# Changing a minibinder against a SirA family protein

The target, a SirA family protein from Clostridia: MHEIDCLGDMCPIPIMKLKQCREIKEHGGQIKLVTDHSCVVESIGSYCRKMHLKMETVEPMNGIWELYITV

The starting binder, 93 residues long: RSSRKRRLKREMLEVLREMAKVLPDDKEFKRFLNYILKQAGHSGGHSDDDSDEDFDESTVEAAVDYLFEEYDDDEDLLEVMLESFQRKLKKKK

Co-folded model of the target and the binder:
């Protein structure tokens, strides 16, 4: 499982990091993306729907989201 | 090329230029532009501690150029980015 640290990153940056992670498409693995922006959760969700990727979201702490994206 | 991509590029330039005018000191916007320029391999001095104006029109243009070169084959991703910027600008106006 590959982890992407997006704490403090504005919405477009997490999407860019996710797209650059080729493990999503080539290995059928799982990616963990960590963000502290709710708009990032919305943007990644929209992108995952367009790309037909499964996404699960958990909020382990108030204002911190972990996105688990599966190919 | 496709008119959708040309329209998306124009709209992204417009929204980011507007953000630079109305949100010049926004930490998230500054961080985004610095990240893009670093990803493009531009060591042109736009780091977290730059000495000049943080984000002028040339900086915005460089960021947009990078995004449309890097993600040339994914217009849906470019549209999601545009929408996120429009949402950010709309909240701060």

The target site has a hydrophobic centre of M10, P12, I13, I15 and M16, bordered by charged and polar residues including D9, K19, E42, S43 and K50. The binder covers it with helices 2, 3 and 4, while its R31 and D74 form salt bridges with target D9 and K19, respectively.

All structures and binding effects here are computed, not measured. Each mutant changes the binder, and is built from and compared with the best design so far.

## 1. F29Y, Y35M, I36A and S84N

What happens when F29Y, Y35M and I36A in helix 2 accompany S84N in helix 4?

Prediction: Predicted binding is weaker, and the starting design stays. Binder Y35 originally rests against target I13 and M16, and binder I36 against M16, while the other two positions hardly reach the target. Smaller side chains may cover M16 less well, but the mutant cannot be placed reliably enough to tell.

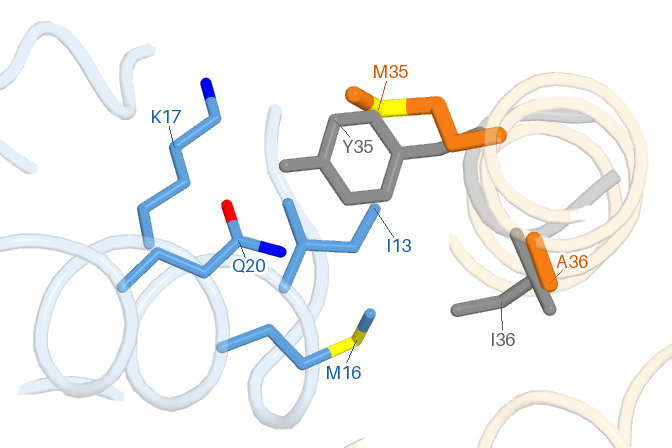
Y35M and I36A overlaid on the earlier pose near target I13, M16, K17 and Q20, with old side chains gray, new ones orange and target residues blue. The close-ups each come from a single predicted structure, whose polar contacts are dashed; some don't hold up in repeat predictions, and the text doesn't count them.

## 2. D74F

How does D74F, in the loop before helix 4, affect the design?

Prediction: It is predicted to be strongly deleterious and is discarded. Phenylalanine cannot make the aspartate's salt bridge with target K19. A bulky, nonpolar ring may also suit this acidic loop poorly, though without a dependable model of the complex the cause is uncertain.

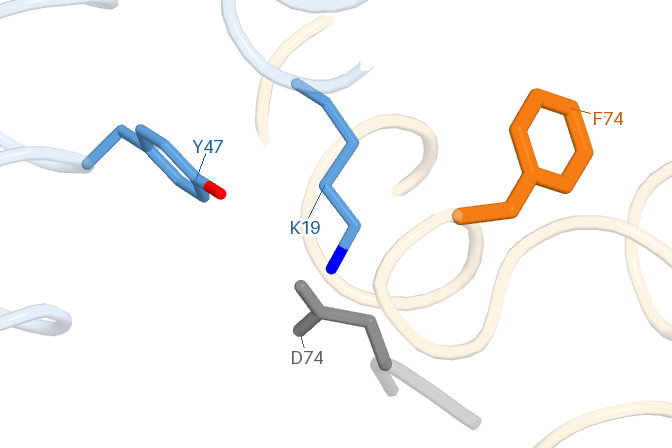
D74F overlaid on the earlier pose, beside target K19 and Y47.

## 3. E28Q and Y71D

What follows from pairing E28Q in helix 2 with Y71D in helix 3?

Prediction: Predicted binding is reduced, so neither is kept. Beforehand, binder E28 touches target M10 and hydrogen-bonds to H37, while binder Y71 lies against target M16 and K19. The new arrangement is uncertain. Trading a ring for a short, charged group plausibly costs packing, but the changes are not separated.

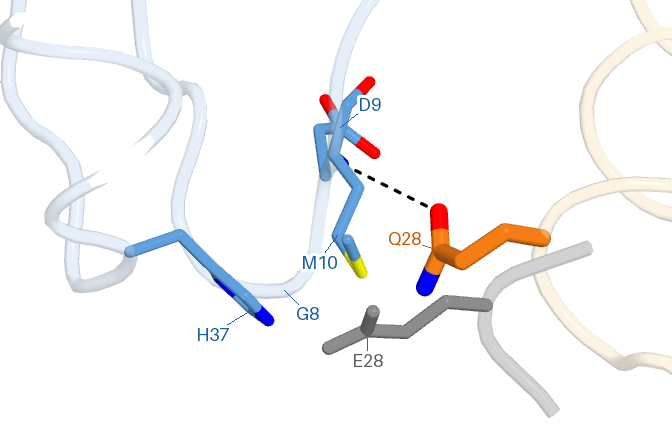
E28Q near target G8, D9, M10 and H37.

## 4. F29W, F32I, D76R and F85I

What do F29W and F32I in helix 2 do alongside D76R and F85I in helix 4?

Prediction: The set brings a predicted loss and is dropped. Binder F32 and F85 originally pack against target P12, whereas binder F29 and D76 only graze target M10 and K50. With three aromatic residues altered, a charge reversed and no trustworthy pose, no single change can be blamed.

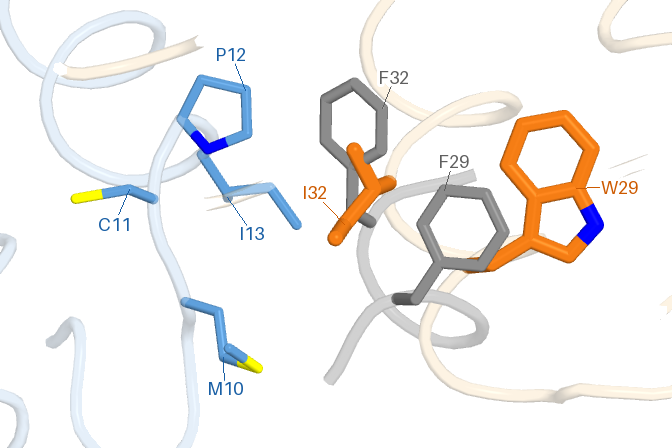
F32I and F29W near target M10, C11, P12 and I13.

## 5. S84N

What does S84N do alone?

Prediction: It is predicted to be neutral and is not retained. The helix 4 serine brushes target C11, P12 and S43, and the larger asparagine settles against C11. Binder Y35 and Q39 gain hydrogen bonds to target Q20, but the salt bridge to target K19 and packing on K50 disappear. These differences may cancel.

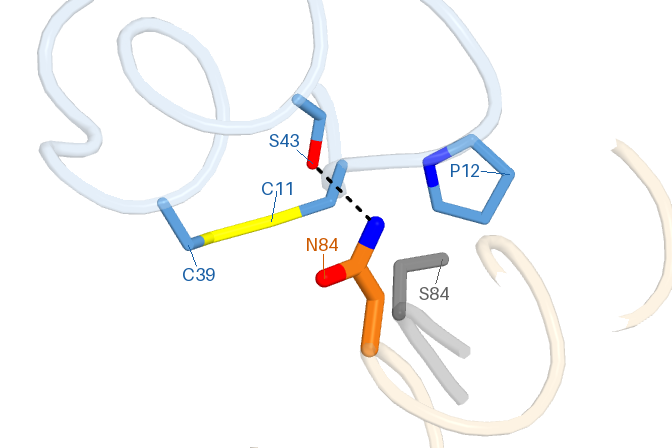
S84N among target C11, P12, C39 and S43.

## 6. V80I

Does the extra carbon of V80I in helix 4 matter?

Prediction: Predicted binding is essentially unchanged, so valine stays. The side chain switches from target K50 to S43. Binder Q39 gains a hydrogen bond to target Q20, while binder D74 and L77 lose their contacts with target K19, apparently an even trade.

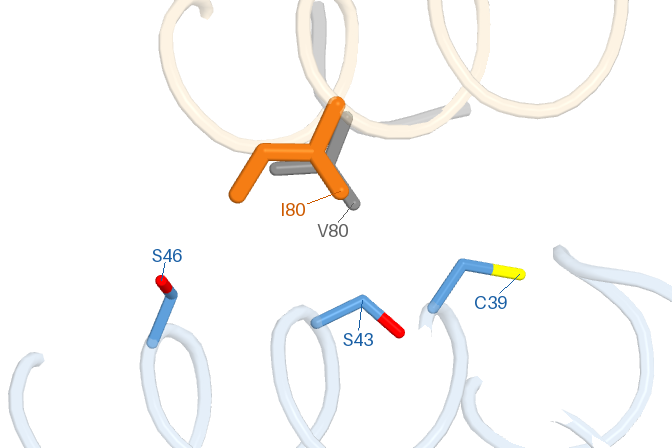
V80I near target C39, S43 and S46, with the old binder overlaid on the new pose.

## 7. E28S

What is the effect of shortening a helix 2 side chain with E28S?

Prediction: The predicted effect is neutral, and the change is set aside. Serine still touches target M10 but lacks the hydrogen bond to H37, and binder F29 now also meets M10. That bond seems dispensable, or else the added packing compensates.

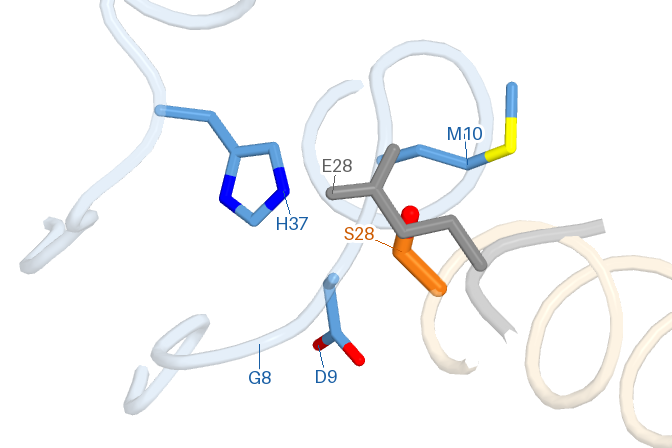
E28S beside target G8, D9, M10 and H37.

## 8. Y66F

How does the binder respond when Y66F removes a hydroxyl from helix 3?

Prediction: Predicted binding is about the same, and tyrosine remains. Either ring only skims target M16, suggesting that the hydroxyl contributes little in this pose. A new hydrogen bond from binder Y35 to target Q20 brings no evident advantage.

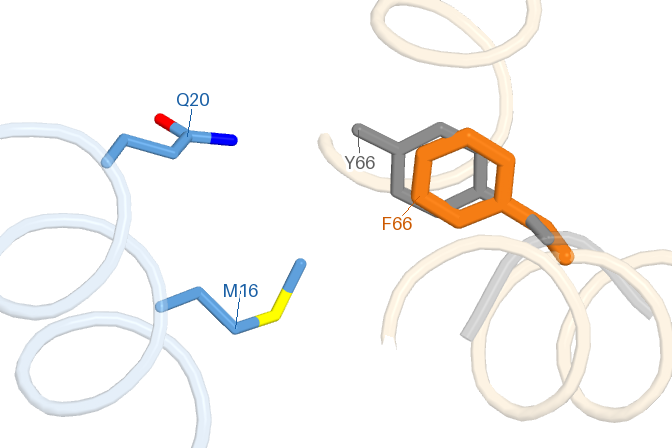
Y66F near target M16 and Q20.

## 9. F32Y, D76Y, M81Q and R87K

What comes of combining F32Y in helix 2 with D76Y, M81Q and R87K in helix 4?

Prediction: The combination is predicted to be deleterious and is dropped. Binder F32 and M81 originally cover target P12 and M16, while binder D76 and R87 barely reach the site's rim. Polar groups may be unwelcome over the hydrophobic centre, although no reliable pose supports that inference.

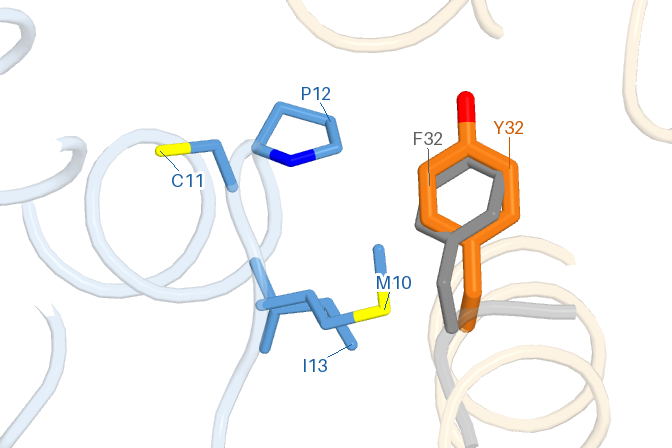
F32Y near target M10, C11, P12 and I13.

## 10. F32I

What does F32I do by itself?

Prediction: Predicted binding is stronger, making this the best design so far. Phenylalanine packs against target P12, whereas isoleucine engages both M10 and P12. A branched aliphatic side chain may fit this loop better than a flat ring. The same change appears in mutant 4, showing how companion changes can mask a predicted benefit.

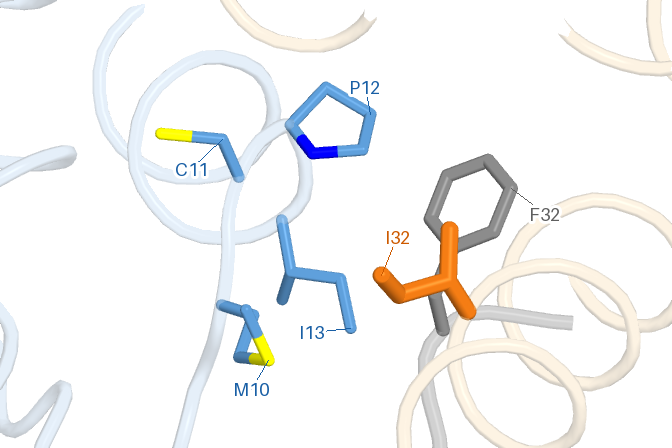
F32I beside target M10, C11, P12 and I13.

## 11. L33M

With I32 in place, what does the neighbouring change L33M do?

Prediction: It is predicted to be neutral, so leucine stays. Neither side chain makes a lasting contact with the target. Elsewhere, binder M81 gains packing on target M16 and binder E83 pairs with target K50, so added contacts alone do not guarantee a predicted gain.

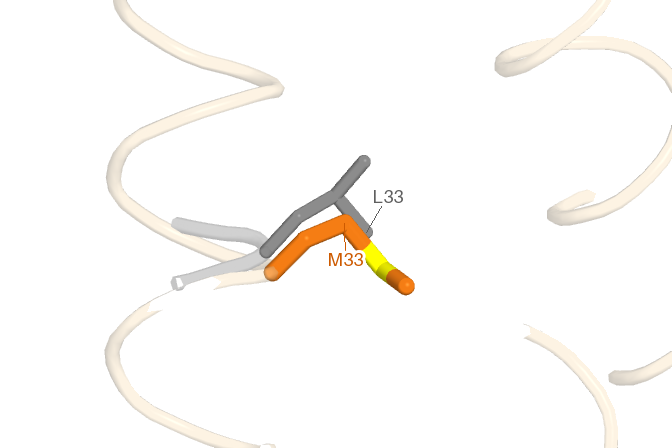
L33M, with no target residue close enough to draw.

## 12. E28N, I32M, L77Q and V80I

How do E28N and I32M in helix 2 combine with L77Q and V80I in helix 4?

Prediction: Predicted binding is improved, and all four are carried forward. Binder N28 keeps the contact with target M10, and the flexible binder M32 reaches target I13 as well as M10 and P12. Where binder L77 lay against target I15, K19 and Y47, glutamine hydrogen-bonds to the backbone and side chain of target S43. Binder position 80 keeps S43 but exchanges target S46, Y47 and K50 for E42.

The whole pose shifts. Binder Y66 and Y71 gain packing on target M16 and I15, respectively, and the backbone of binder D73 bonds to target K50. Binder L67 leaves M16, and binder D74 releases target K19 and Y47. Wider hydrophobic coverage and the new hydrogen bonds may both contribute, but no change earns the credit alone.

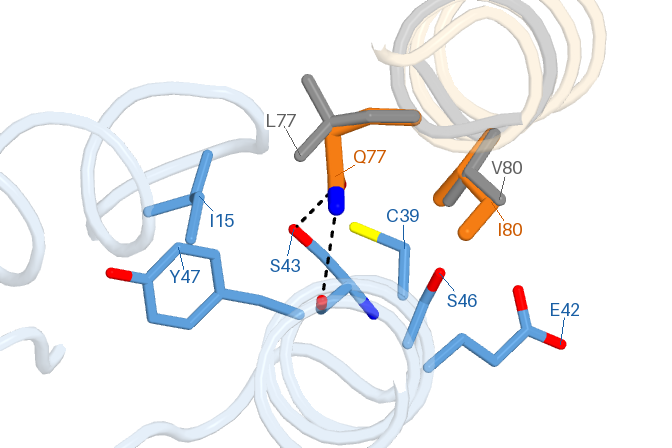
V80I and L77Q near target I15, E42, S43 and Y47, with the old binder overlaid on the new pose.

## 13. R31A and F85A

What happens when R31A and F85A put alanines in helices 2 and 4?

Prediction: The result is a predicted loss, and neither is kept. Binder R31 bonds to the backbone of target G8 and pairs with D9, while binder F85 covers target M10 and P12. Neither alanine holds a steady contact, so lost polar bonds, lost packing or both could be responsible.

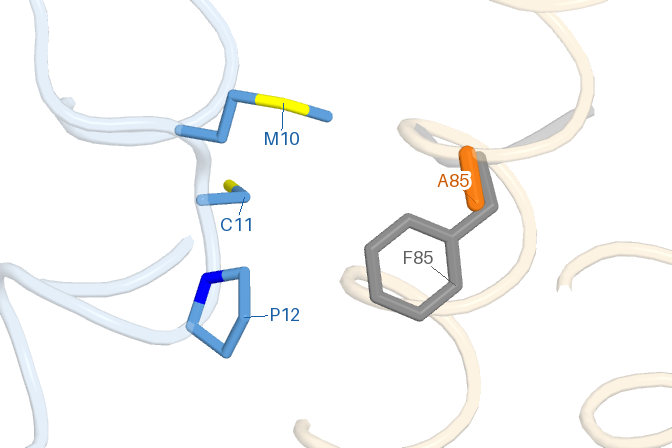
F85A beside target M10, C11 and P12.

## 14. Q39M and I80H

How does the design fare with Q39M in helix 2 and I80H in helix 4?

Prediction: Predicted binding is weaker, and the pair is discarded. Methionine preserves the contact with target M16 but replaces a hydrogen bond to Q20 with packing. Histidine only grazes target E42, S43 and S46, whereas isoleucine sits against the first two. Either difference could matter.

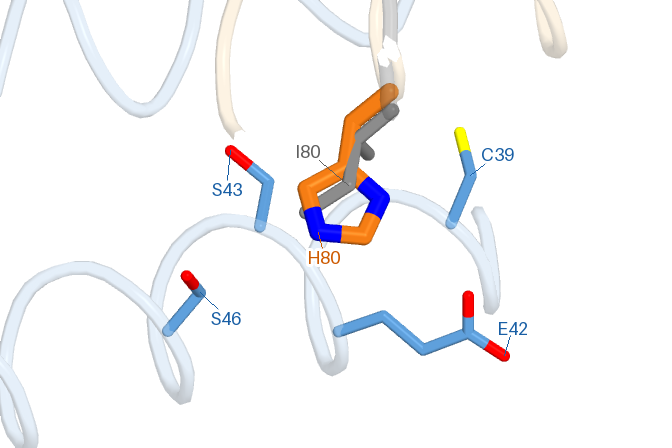
I80H near target C39, E42, S43 and S46.

## 15. I36V and Y71F

What results from I36V in helix 2 together with Y71F in helix 3?

Prediction: The pair is predicted to be strongly beneficial, and both are kept. Valine retains target M16 but gives up P12. The ring at binder position 71 keeps target I15 and exchanges K19 for M16, while binder S84 loses target C11. Without its hydroxyl, the ring may suit the hydrophobic centre better, but the changes are untested separately and the contacts do not explain the effect's size.

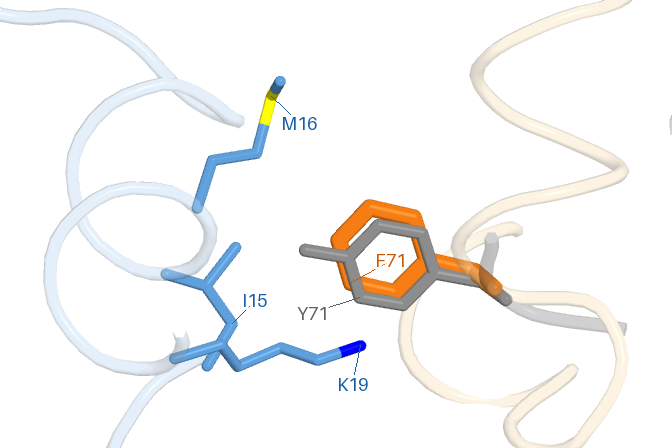
Y71F beside target I15, M16 and K19.

## 16. Y66D and I80V

What do Y66D in helix 3 and I80V in helix 4 do together?

Prediction: Predicted binding is much weaker, so both are rejected. Aspartate loses the tyrosine's contact with target M16, and binder V36 also leaves M16. Binder V80 still meets target E42 and S43, and binder N28 and L67 gain contacts with target M10 and P12. Uncovering M16 is a plausible cause, though a contribution from I80V cannot be excluded.

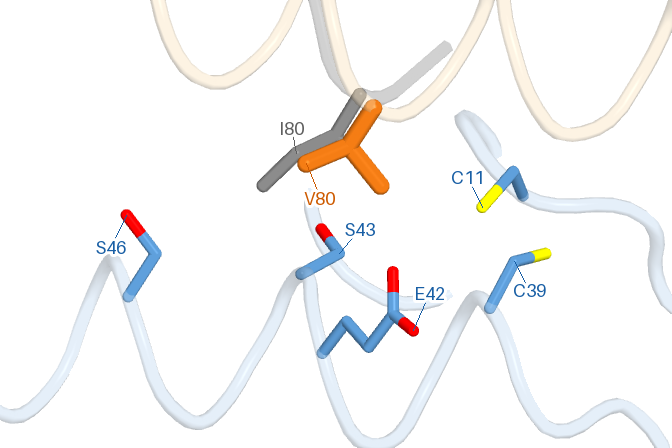
I80V among target C11, C39, E42, S43 and S46.

## The best design and what the target favors

Mutant 15 is the best overall, with predicted binding far stronger than the start and a confidently modelled interface. It carries E28N, F32M, I36V, Y71F, L77Q and V80I.

Its sequence: RSSRKRRLKREMLEVLREMAKVLPDDKNFKRMLNYVLKQAGHSGGHSDDDSDEDFDESTVEAAVDYLFEEFDDDEDQLEIMLESFQRKLKKKK

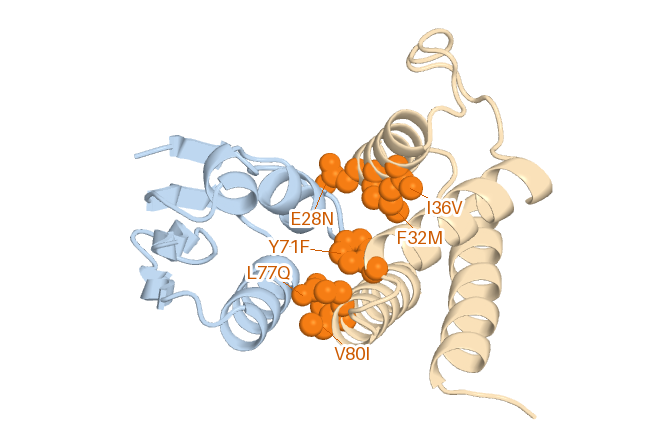
The final complex, with the target pale blue, the binder pale orange and side chains that differ from the start as orange spheres.

The predictions favor nonpolar packing across the target's centre. Binder M32, M81 and F85 cover target P12, and an aliphatic side chain is preferred to phenylalanine at position 32. Binder Y35, Y66 and F71 supply rings around target M16, with a small hydrophobic residue at binder position 36.

At the rim, the favored design uses complementary polar groups: binder R31 for target G8 and D9, binder Q77 for target S43, and acidic binder E70 and D74 for target K19 and K50. An aliphatic residue at binder position 80 packs beside target E42 and S43.

The predictions argue against phenylalanine at binder position 74. Less certainly, because these changes come in combinations, they also disfavor aspartate at 66 or 71, histidine at 80, and alanine at 31, 36 or 85.